Designing a minibinder against acetyltransferase YpeA

The target is acetyltransferase YpeA from Pirellulaceae.

Target sequence: MPSKSSSQPSYNLSELLAVDYDLVMTLWNSAPGVRASEPRAEFARILLRNPGLSTVARVGNELAGAVLCCHDGRRGYLYHLAVAEKFRRQGIARALVDRSLSGLQKVGISRCTIFLVADNAQGKTFWQELGWFERTDLIAFAKDL

Starting binder sequence: NEEFFLTPEELREIARFFSTAFADFIEALRENGEEGDEEAQRLAAEMYQFAREFEEFVREMERQQQQQQQQ

Computed backbone of the complex, before any changes:
């Protein structure tokens, strides 16, 4: 039976703006498995190059969740997906992801990637339940510049 | 006792403009190697504070609009 009795969600989604820096950094650095280290200038550059793609969720005036979203013209990426503990299990993480994915589609990106800490079983289940597939055919190499 | 002339939607656009202006300024400091300039950093902090306060003001106006629509 379709859920006609579903109420409006208690949270609102909007664009993550540069002025959200202090709030989102506090959220991200308090979230297990998330490590956000971008200085303010790097954060601003990411947002300028990816307008409208990153998302925050608020309950009233309180920041409830956030995700950083970017692309390189070929593929999209999500980073720092987090929902504050007191607001979990309300569908906020899915809503954050969906809004950013809609933004990527509007700019012509057809595939988005996330990177997950290898032993994060809860995260793996979360993404698979959202219909994401695990890439086991690749490994990543990195070099500091 | 005058009525507010700008809609919450128009205020939202202005808030986004101030946040973007701050971001443009801070990126320009990086591009020009001016991140260590104390006067530039003080201006950046003032722009950030103003844009953040304006964002909070707009969120309050949006909250009040939502409450009126629910009454």
């Amino acid at each position: 039976m379709p859920s006609k009795s579903s109420s409006q969600p208690s949270y609102n989604l909007s664009e993550l703006l540069a002025v959200d820096y202090d709030l989102v950094m506090t959220l991200w650095n308090s979230a297990p498995g998330v490590r956000a280290s971008e200085p303010r200038a790097e954060f601003a550059r990411i947002l300028l190059r990816n307008p409208g793609l990153s998302t925050v969720a608020r309950v009233g005036n309180e920041l409830a969740g956030a995700v950083l979203c970017c692309h390189d013209g070929r593929r999209g990426y999500l980073y720092h997906l987090a929902v504050a503990e007191k607001f979990r299990r309300q569908g906020i993480a899915r809503a954050l992801v969906d809004r950013s994915l809609s933004g990527l589609q509007k700019v012509g990106i057809s595939r988005c990637t996330i990177f997950l800490v290898a032993d994060n079983a809860q995260g793996k289940t979360f993404w698979q339940e959202l219909g994401w597939f695990e890439r086991t055919d690749l490994i990543a190499f990195a070099k500091d510049l | 006792n005058e009525e507010f002339f700008l809609t919450p939607e128009e205020l939202r656009e202005i808030a986004r403009f101030f946040s973007t202006a701050f971001a443009d300024f801070i990126e320009a400091l990086r591009e020009n190697g001016e991140e260590g300039d104390e006067e530039a950093q003080r201006l950046a902090a003032e722009m950030y504070q103003f844009a953040r306060e304006f964002e909070e003001f707009v969120r309050e106006m949006e909250r009040q609009q939502q409450q009126q629509q629910q009454q």

Every structure described here, and every gain, loss or tie in binding, is a computational estimate rather than a measurement.

1. The R52W variant is predicted to bind the target far less avidly than the running best, here the starting design. Binder R52, on the second helix, only grazes target V19 and D22, yet with tryptophan in its place the binder has no reliable pose. A bulky, rigid ring may fit this edge poorly, and the positive charge near target D22 is also lost.

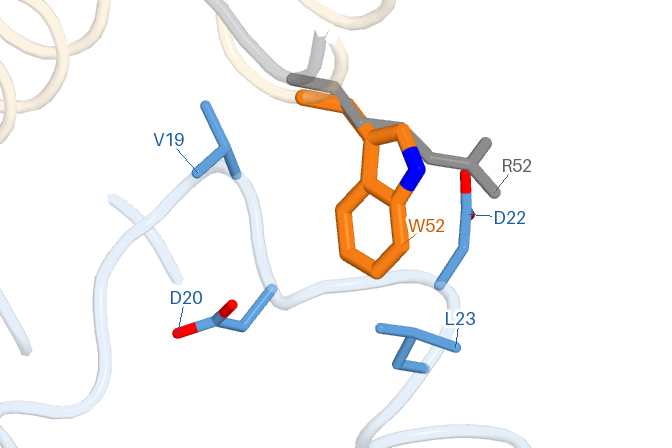
R52W overlaid on the earlier pose near target V19, D20, D22 and L23, with the old side chain gray, the new one orange and target residues blue. Throughout, dashed lines are the polar contacts of just the one model drawn; a bond that most other predictions lack is treated as absent in the text.

2. Given R16E, D24I and A51V, the model would expect greatly diminished binding. Binder R16, on the first helix, forms a salt bridge with target E15, while binder D24 and A51 merely brush target L48 and V19, respectively. The candidate cannot be placed with confidence. Turning an attraction into a repulsion is a plausible cause, although the three mutations cannot be separated.

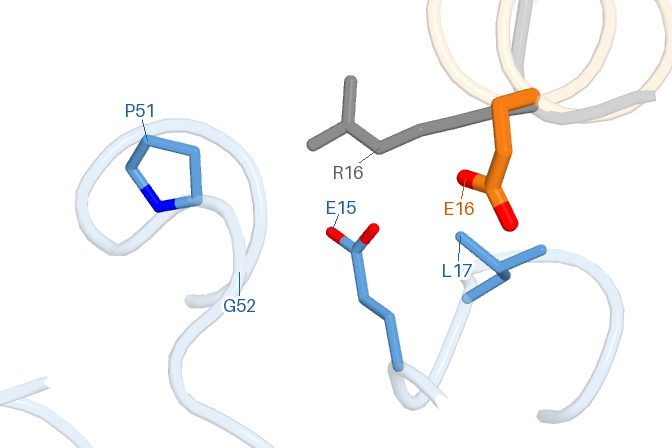
R16E overlaid on the earlier pose near target E15, L17, P51 and G52.

3. The R59E variant is predicted to show much weaker binding than the running best. Binder R59, on the second helix, lies against target R58 despite their shared positive charge. Glutamate might seem the natural partner, but it leaves the pose uncertain, a result the contacts do not explain.

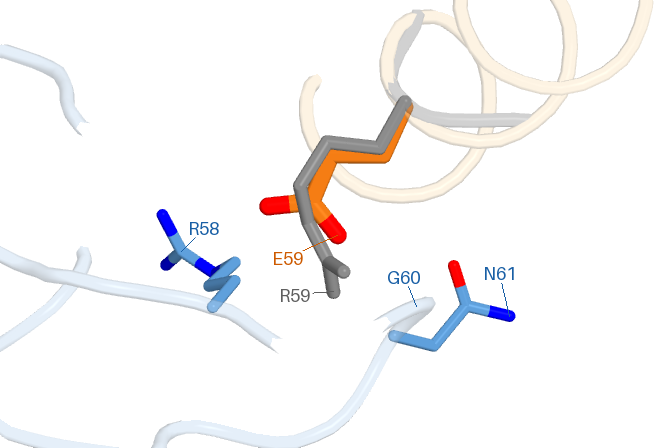
R59E overlaid on the earlier pose near target R58, G60 and N61.

4. The R52K variant's predicted affinity for the target increases. Where arginine grazes target V19 and D22, lysine grazes only V19, so no new contact accounts for the gain. A slim, flexible side chain that keeps the positive charge may simply suit this edge better than arginine or tryptophan. R52K is carried forward in the running best.

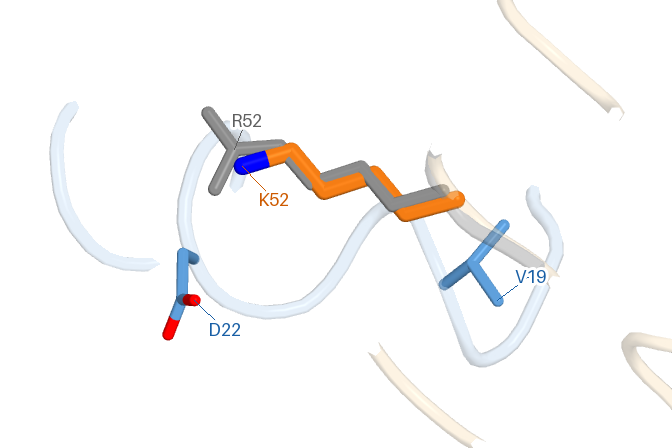
R52K near target V19 and D22.

5. If S19D, A23L and R59K are introduced, the predicted verdict for binding is severe impairment. Binder S19 rests on target L17 and V19 and hydrogen-bonds to the backbone of target A18 and V19, while binder A23 sits against target A44 and L48. No dependable pose remains. Burying a charge at 19 or crowding position 23 could each be costly, and binder R59 changes at the same time.

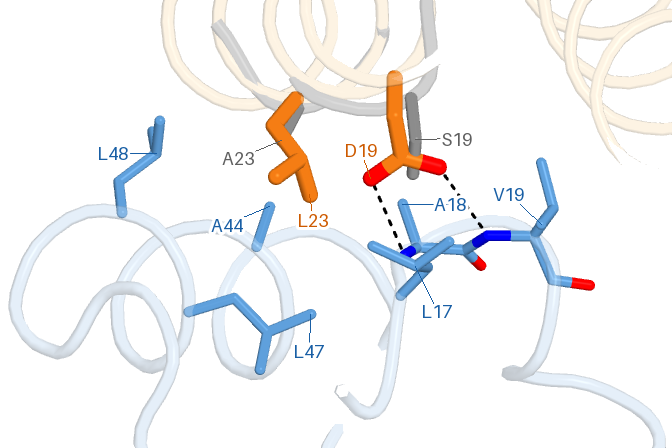
S19D and A23L near target L17, A18, V19, A44, L47 and L48.

6. The variant combining F22Y, K52N and R59K is expected to bind far less avidly than the running best. Binder F22 lies against target A18 and R40, K52 skims target V19, and R59 leans on target R58. The mutations add a hydroxyl to the ring, shorten and neutralize position 52, and remove the guanidinium group at 59. The pose becomes uncertain, with no single mutation identifiable as the cause.

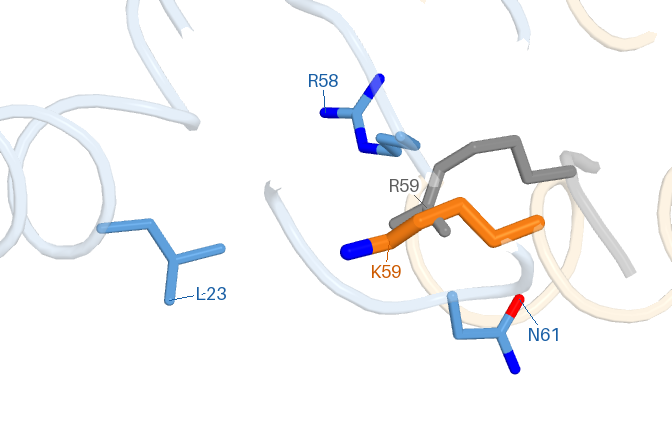
R59K near target L23, R58 and N61.

7. Given F22N, E27N and E55D, the model would expect sharply diminished binding. Binder F22 covers target A18 and R40, E27 meets target R45, and E55 meets target V19. Each replacement is shorter, and the candidate has no convincing pose. The side chains may no longer reach their partners, with asparagine an especially poor substitute for an aromatic surface.

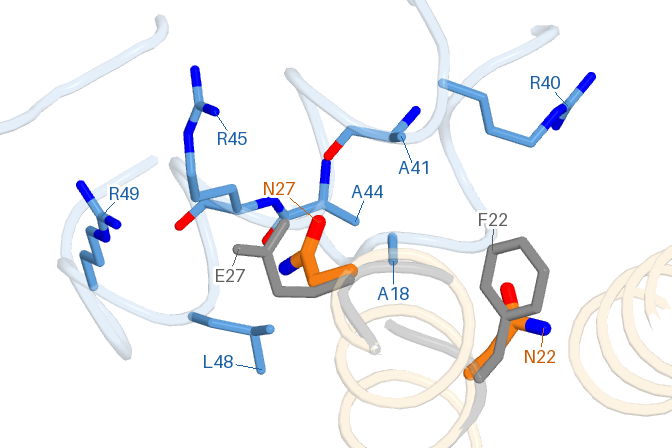
E27N and F22N overlaid on the earlier pose near target A18, R40, A41, A44, R45, L48 and R49.

8. The variant with F22Q, A23S and I26V is predicted to show weaker binding than the running best. The binder adopts a different pose, in which its Q22 and V26 make no lasting contact with the target. Binder S23 hydrogen-bonds to target D22 and R40, whereas alanine sits against target A44 and L48. The new polar contacts apparently do not repay the lost nonpolar packing.

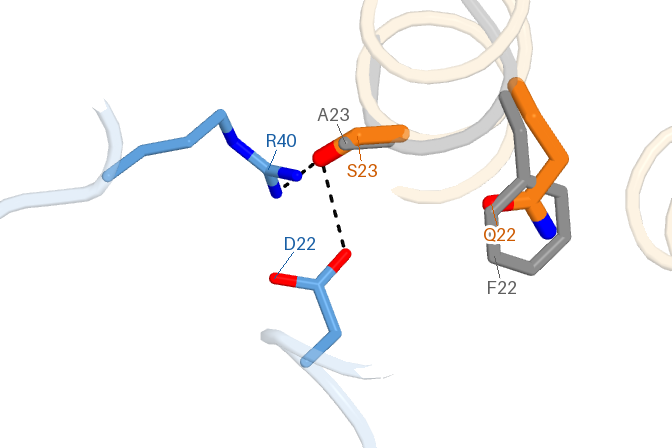
A23S and F22Q near target D22 and R40, with the old binder overlaid on the new pose.

9. With N1S, I26V and R59Q, predicted affinity for the target decreases. Binder position 1, in a loop, stays clear of the target, and V26 meets target A41 just as isoleucine does. Binder Q59 still rests on target R58, now without charge repulsion. The contacts do not explain the decline, but again removing that repulsion comes with no overall gain.

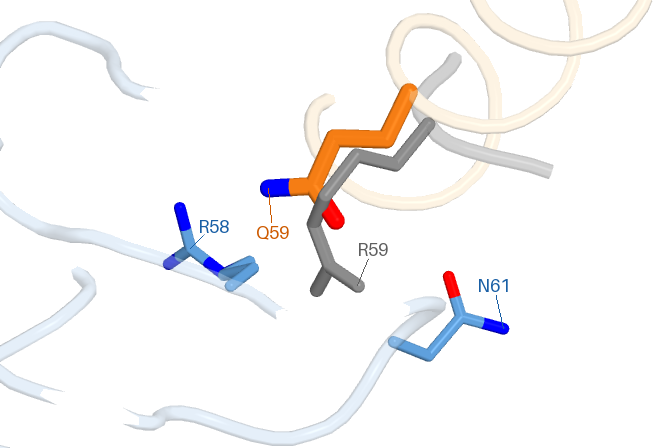
R59Q near target R58 and N61.

10. If D24R, E27P and R59Q are introduced, the expected verdict is strong impairment of binding. Binder D24 only brushes target L48, E27 lies against target R45, and R59 against target R58. The candidate has no trustworthy pose. Proline, which lacks a backbone amide hydrogen, probably disturbs the first helix, though the other mutations may contribute.

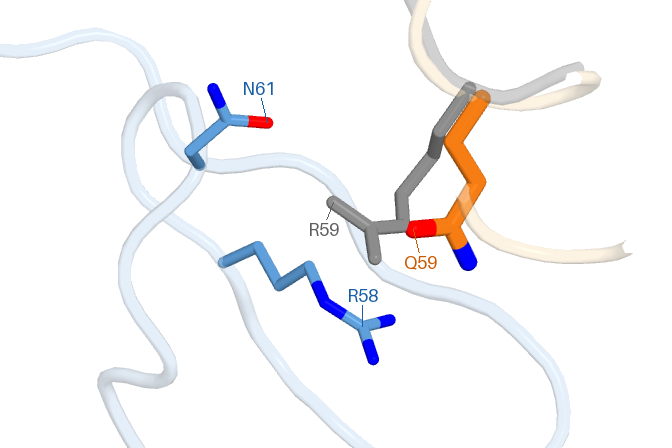
R59Q overlaid on the earlier pose near target R58 and N61.

11. The variant carrying R16N, E60L and R63Y is predicted to bind much less avidly than the running best. Binder E60 and R63, late in the second helix, hardly reach target N61, whereas binder R16 pairs with target E15. Short, neutral asparagine cannot keep that salt bridge, and the pose is again uncertain. This agrees with candidate 2, although neither changes position 16 alone.

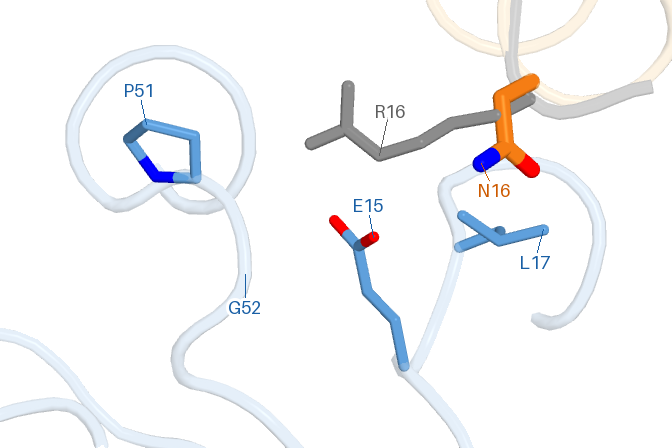
R16N near target E15, L17, P51 and G52.

12. Given S19A, F22Y and Q49N, the model would expect improved binding. Binder A19 gives up serine's hydrogen bonds but stays against target L17 and V19, nonpolar neighbors that suit a methyl group. Binder Y22 keeps target A18 and leaves target R40, while binder I26 now reaches target R40 and A44. Binder E55 loses target V19, and position 49 remains off the interface. The credit cannot be divided, but F22Y, also present in candidate 6, is evidently acceptable in this setting. All three mutations join the running best.

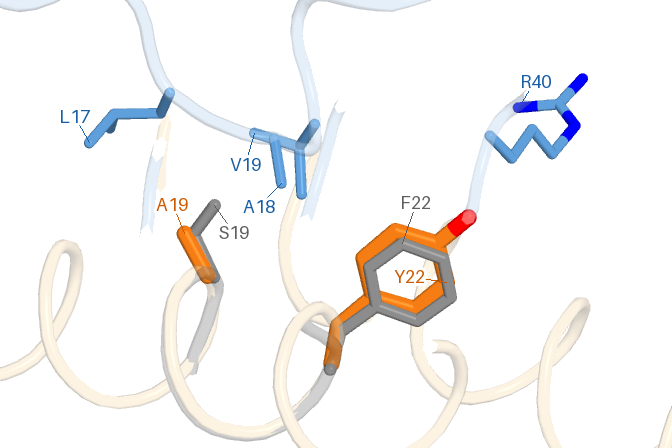
S19A and F22Y near target L17, A18, V19 and R40.

13. The E27A variant is expected to show binding on par with the running best. Binder E27 lies against target R45, whereas alanine only skims target A41 and L48. Meanwhile binder E31 forms a salt bridge with target R45, and binder R30 no longer sits close to that like charge. These adjustments may offset the loss. The running best keeps E27.

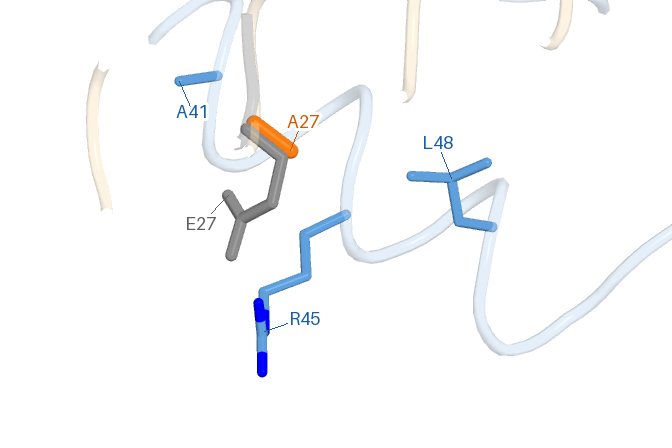
E27A near target A41, R45 and L48.

14. With T20Y, I26V and R30E, predicted affinity for the target increases. Binder T20 scarcely reaches target L48, but tyrosine spreads across target L17, L48 and P51 and hydrogen-bonds to target E15. Binder E30 still meets target A41 and replaces repulsion from target R45 with a salt bridge. The smaller binder V26 keeps target A41 but releases R40 and A44. Binder E27 and K52 settle against target L48 and V19, respectively, while binder D24 loses L48. Both the ring and the charge reversal are plausible sources of the gain. All three mutations are carried forward.

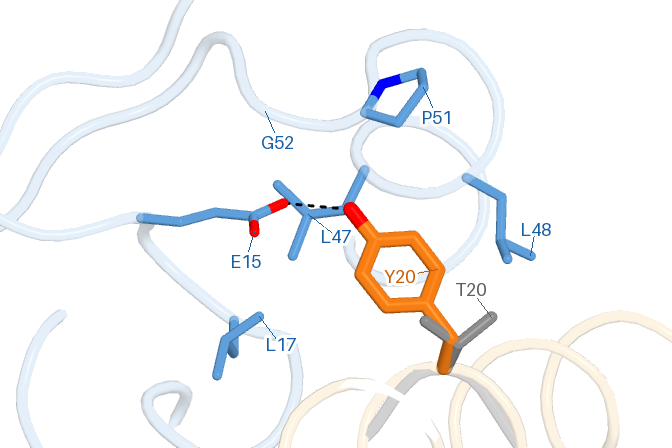
T20Y near target E15, L17, L47, L48, P51 and G52.

15. If Y20M is introduced, the predicted verdict for binding is severe impairment. Methionine only grazes target L48, giving up tyrosine's hydrogen bond to target E15 and its packing on target L17 and P51. Farther away, binder K52 loses target V19, and binder R59 loses a hydrogen bond to target N61. This single mutation shows how much the modelled interface depends on Y20, and suggests that hydrophobicity alone is insufficient here.

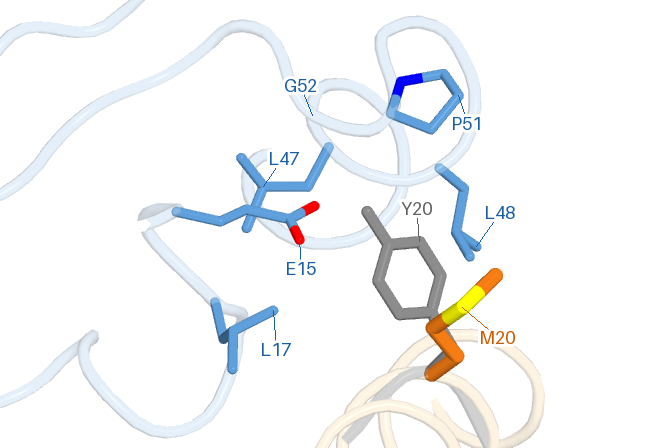
Y20M near target E15, L17, L47, L48, P51 and G52.

16. The variant with D24M, A51V and E53N is expected to bind far less avidly than the running best. Binder M24 now meets target A41 and binder V51 presses on target V19, while position 53 stays clear of the target. The pose shifts, and binder Y20 moves onto target A44, leaving E15, L17 and P51. Binder R16 gains target P51 and Y22 gains target V19, but the added packing apparently cannot compensate for displacing Y20.

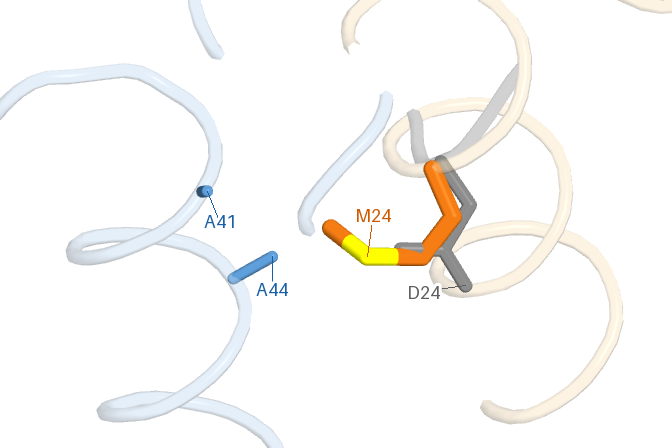
D24M near target A41 and A44, with the old binder overlaid on the new pose.

17. Given F17L, Y20F and E27A, the model would expect diminished binding. Binder position 17 makes no lasting target contact either way. In a shifted pose, binder F20, lacking the hydroxyl that bonds to target E15, lies on target A18, A44, L47 and L48. Binder A27 meets target R40 and A41 and lacks glutamate's salt bridge to target R49. Binder A23 leaves target A44 and L48, although binder R12 gains a salt bridge with target E15. The hydroxyl may help fix the ring's position, but its effect is not isolated.

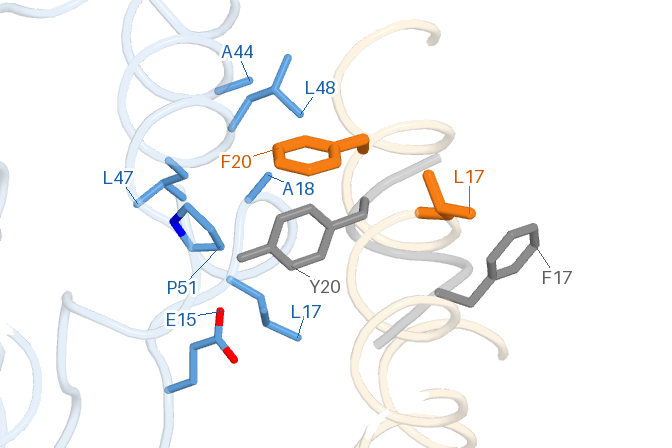
Y20F and F17L near target E15, L17, A18, A44, L47, L48 and P51.

The best design overall is candidate 14, which carries S19A, T20Y, F22Y, I26V, R30E, Q49N and R52K. It has a confidently modelled interface and is predicted to bind far better than the starting design.

Final binder sequence: NEEFFLTPEELREIARFFAYAYADFVEALEENGEEGDEEAQRLAAEMYNFAKEFEEFVREMERQQQQQQQQ

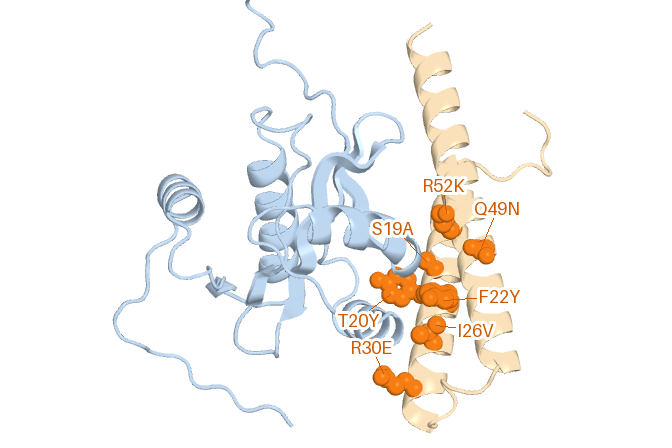
The final complex, with the target pale blue, the binder pale orange and side chains that differ from the start shown as orange spheres.

Against this target, the predictions favor a first helix that presents tyrosine at binder position 20, its ring on target L17, L48 and P51 and its hydroxyl at target E15. Around it they favor alanines at binder 19 and 23, an aromatic ring at 22 against target A18, and a modest nonpolar side chain at 26 against target A41. The preferred charges complement the target: binder R16 faces target E15, while binder E30 and the more dispensable E27 face target R45 and R49.

On the second helix, binder Y48, never varied, rests on target V19 and Y21 and hydrogen-bonds to target D22. The predictions favor lysine at binder 52 beside target V19 and retention of binder R59, which neighbors target R58 and, like binder R63, hydrogen-bonds to target N61. They disfavor methionine at binder 20, tryptophan at 52 and glutamate at 59. Less certainly, because these mutations come in groups, they disfavor losing the charge at 16 or the ring at 22, adding charge at 19, bulk at 23 or proline at 27, and placing larger nonpolar side chains at 24 and 51.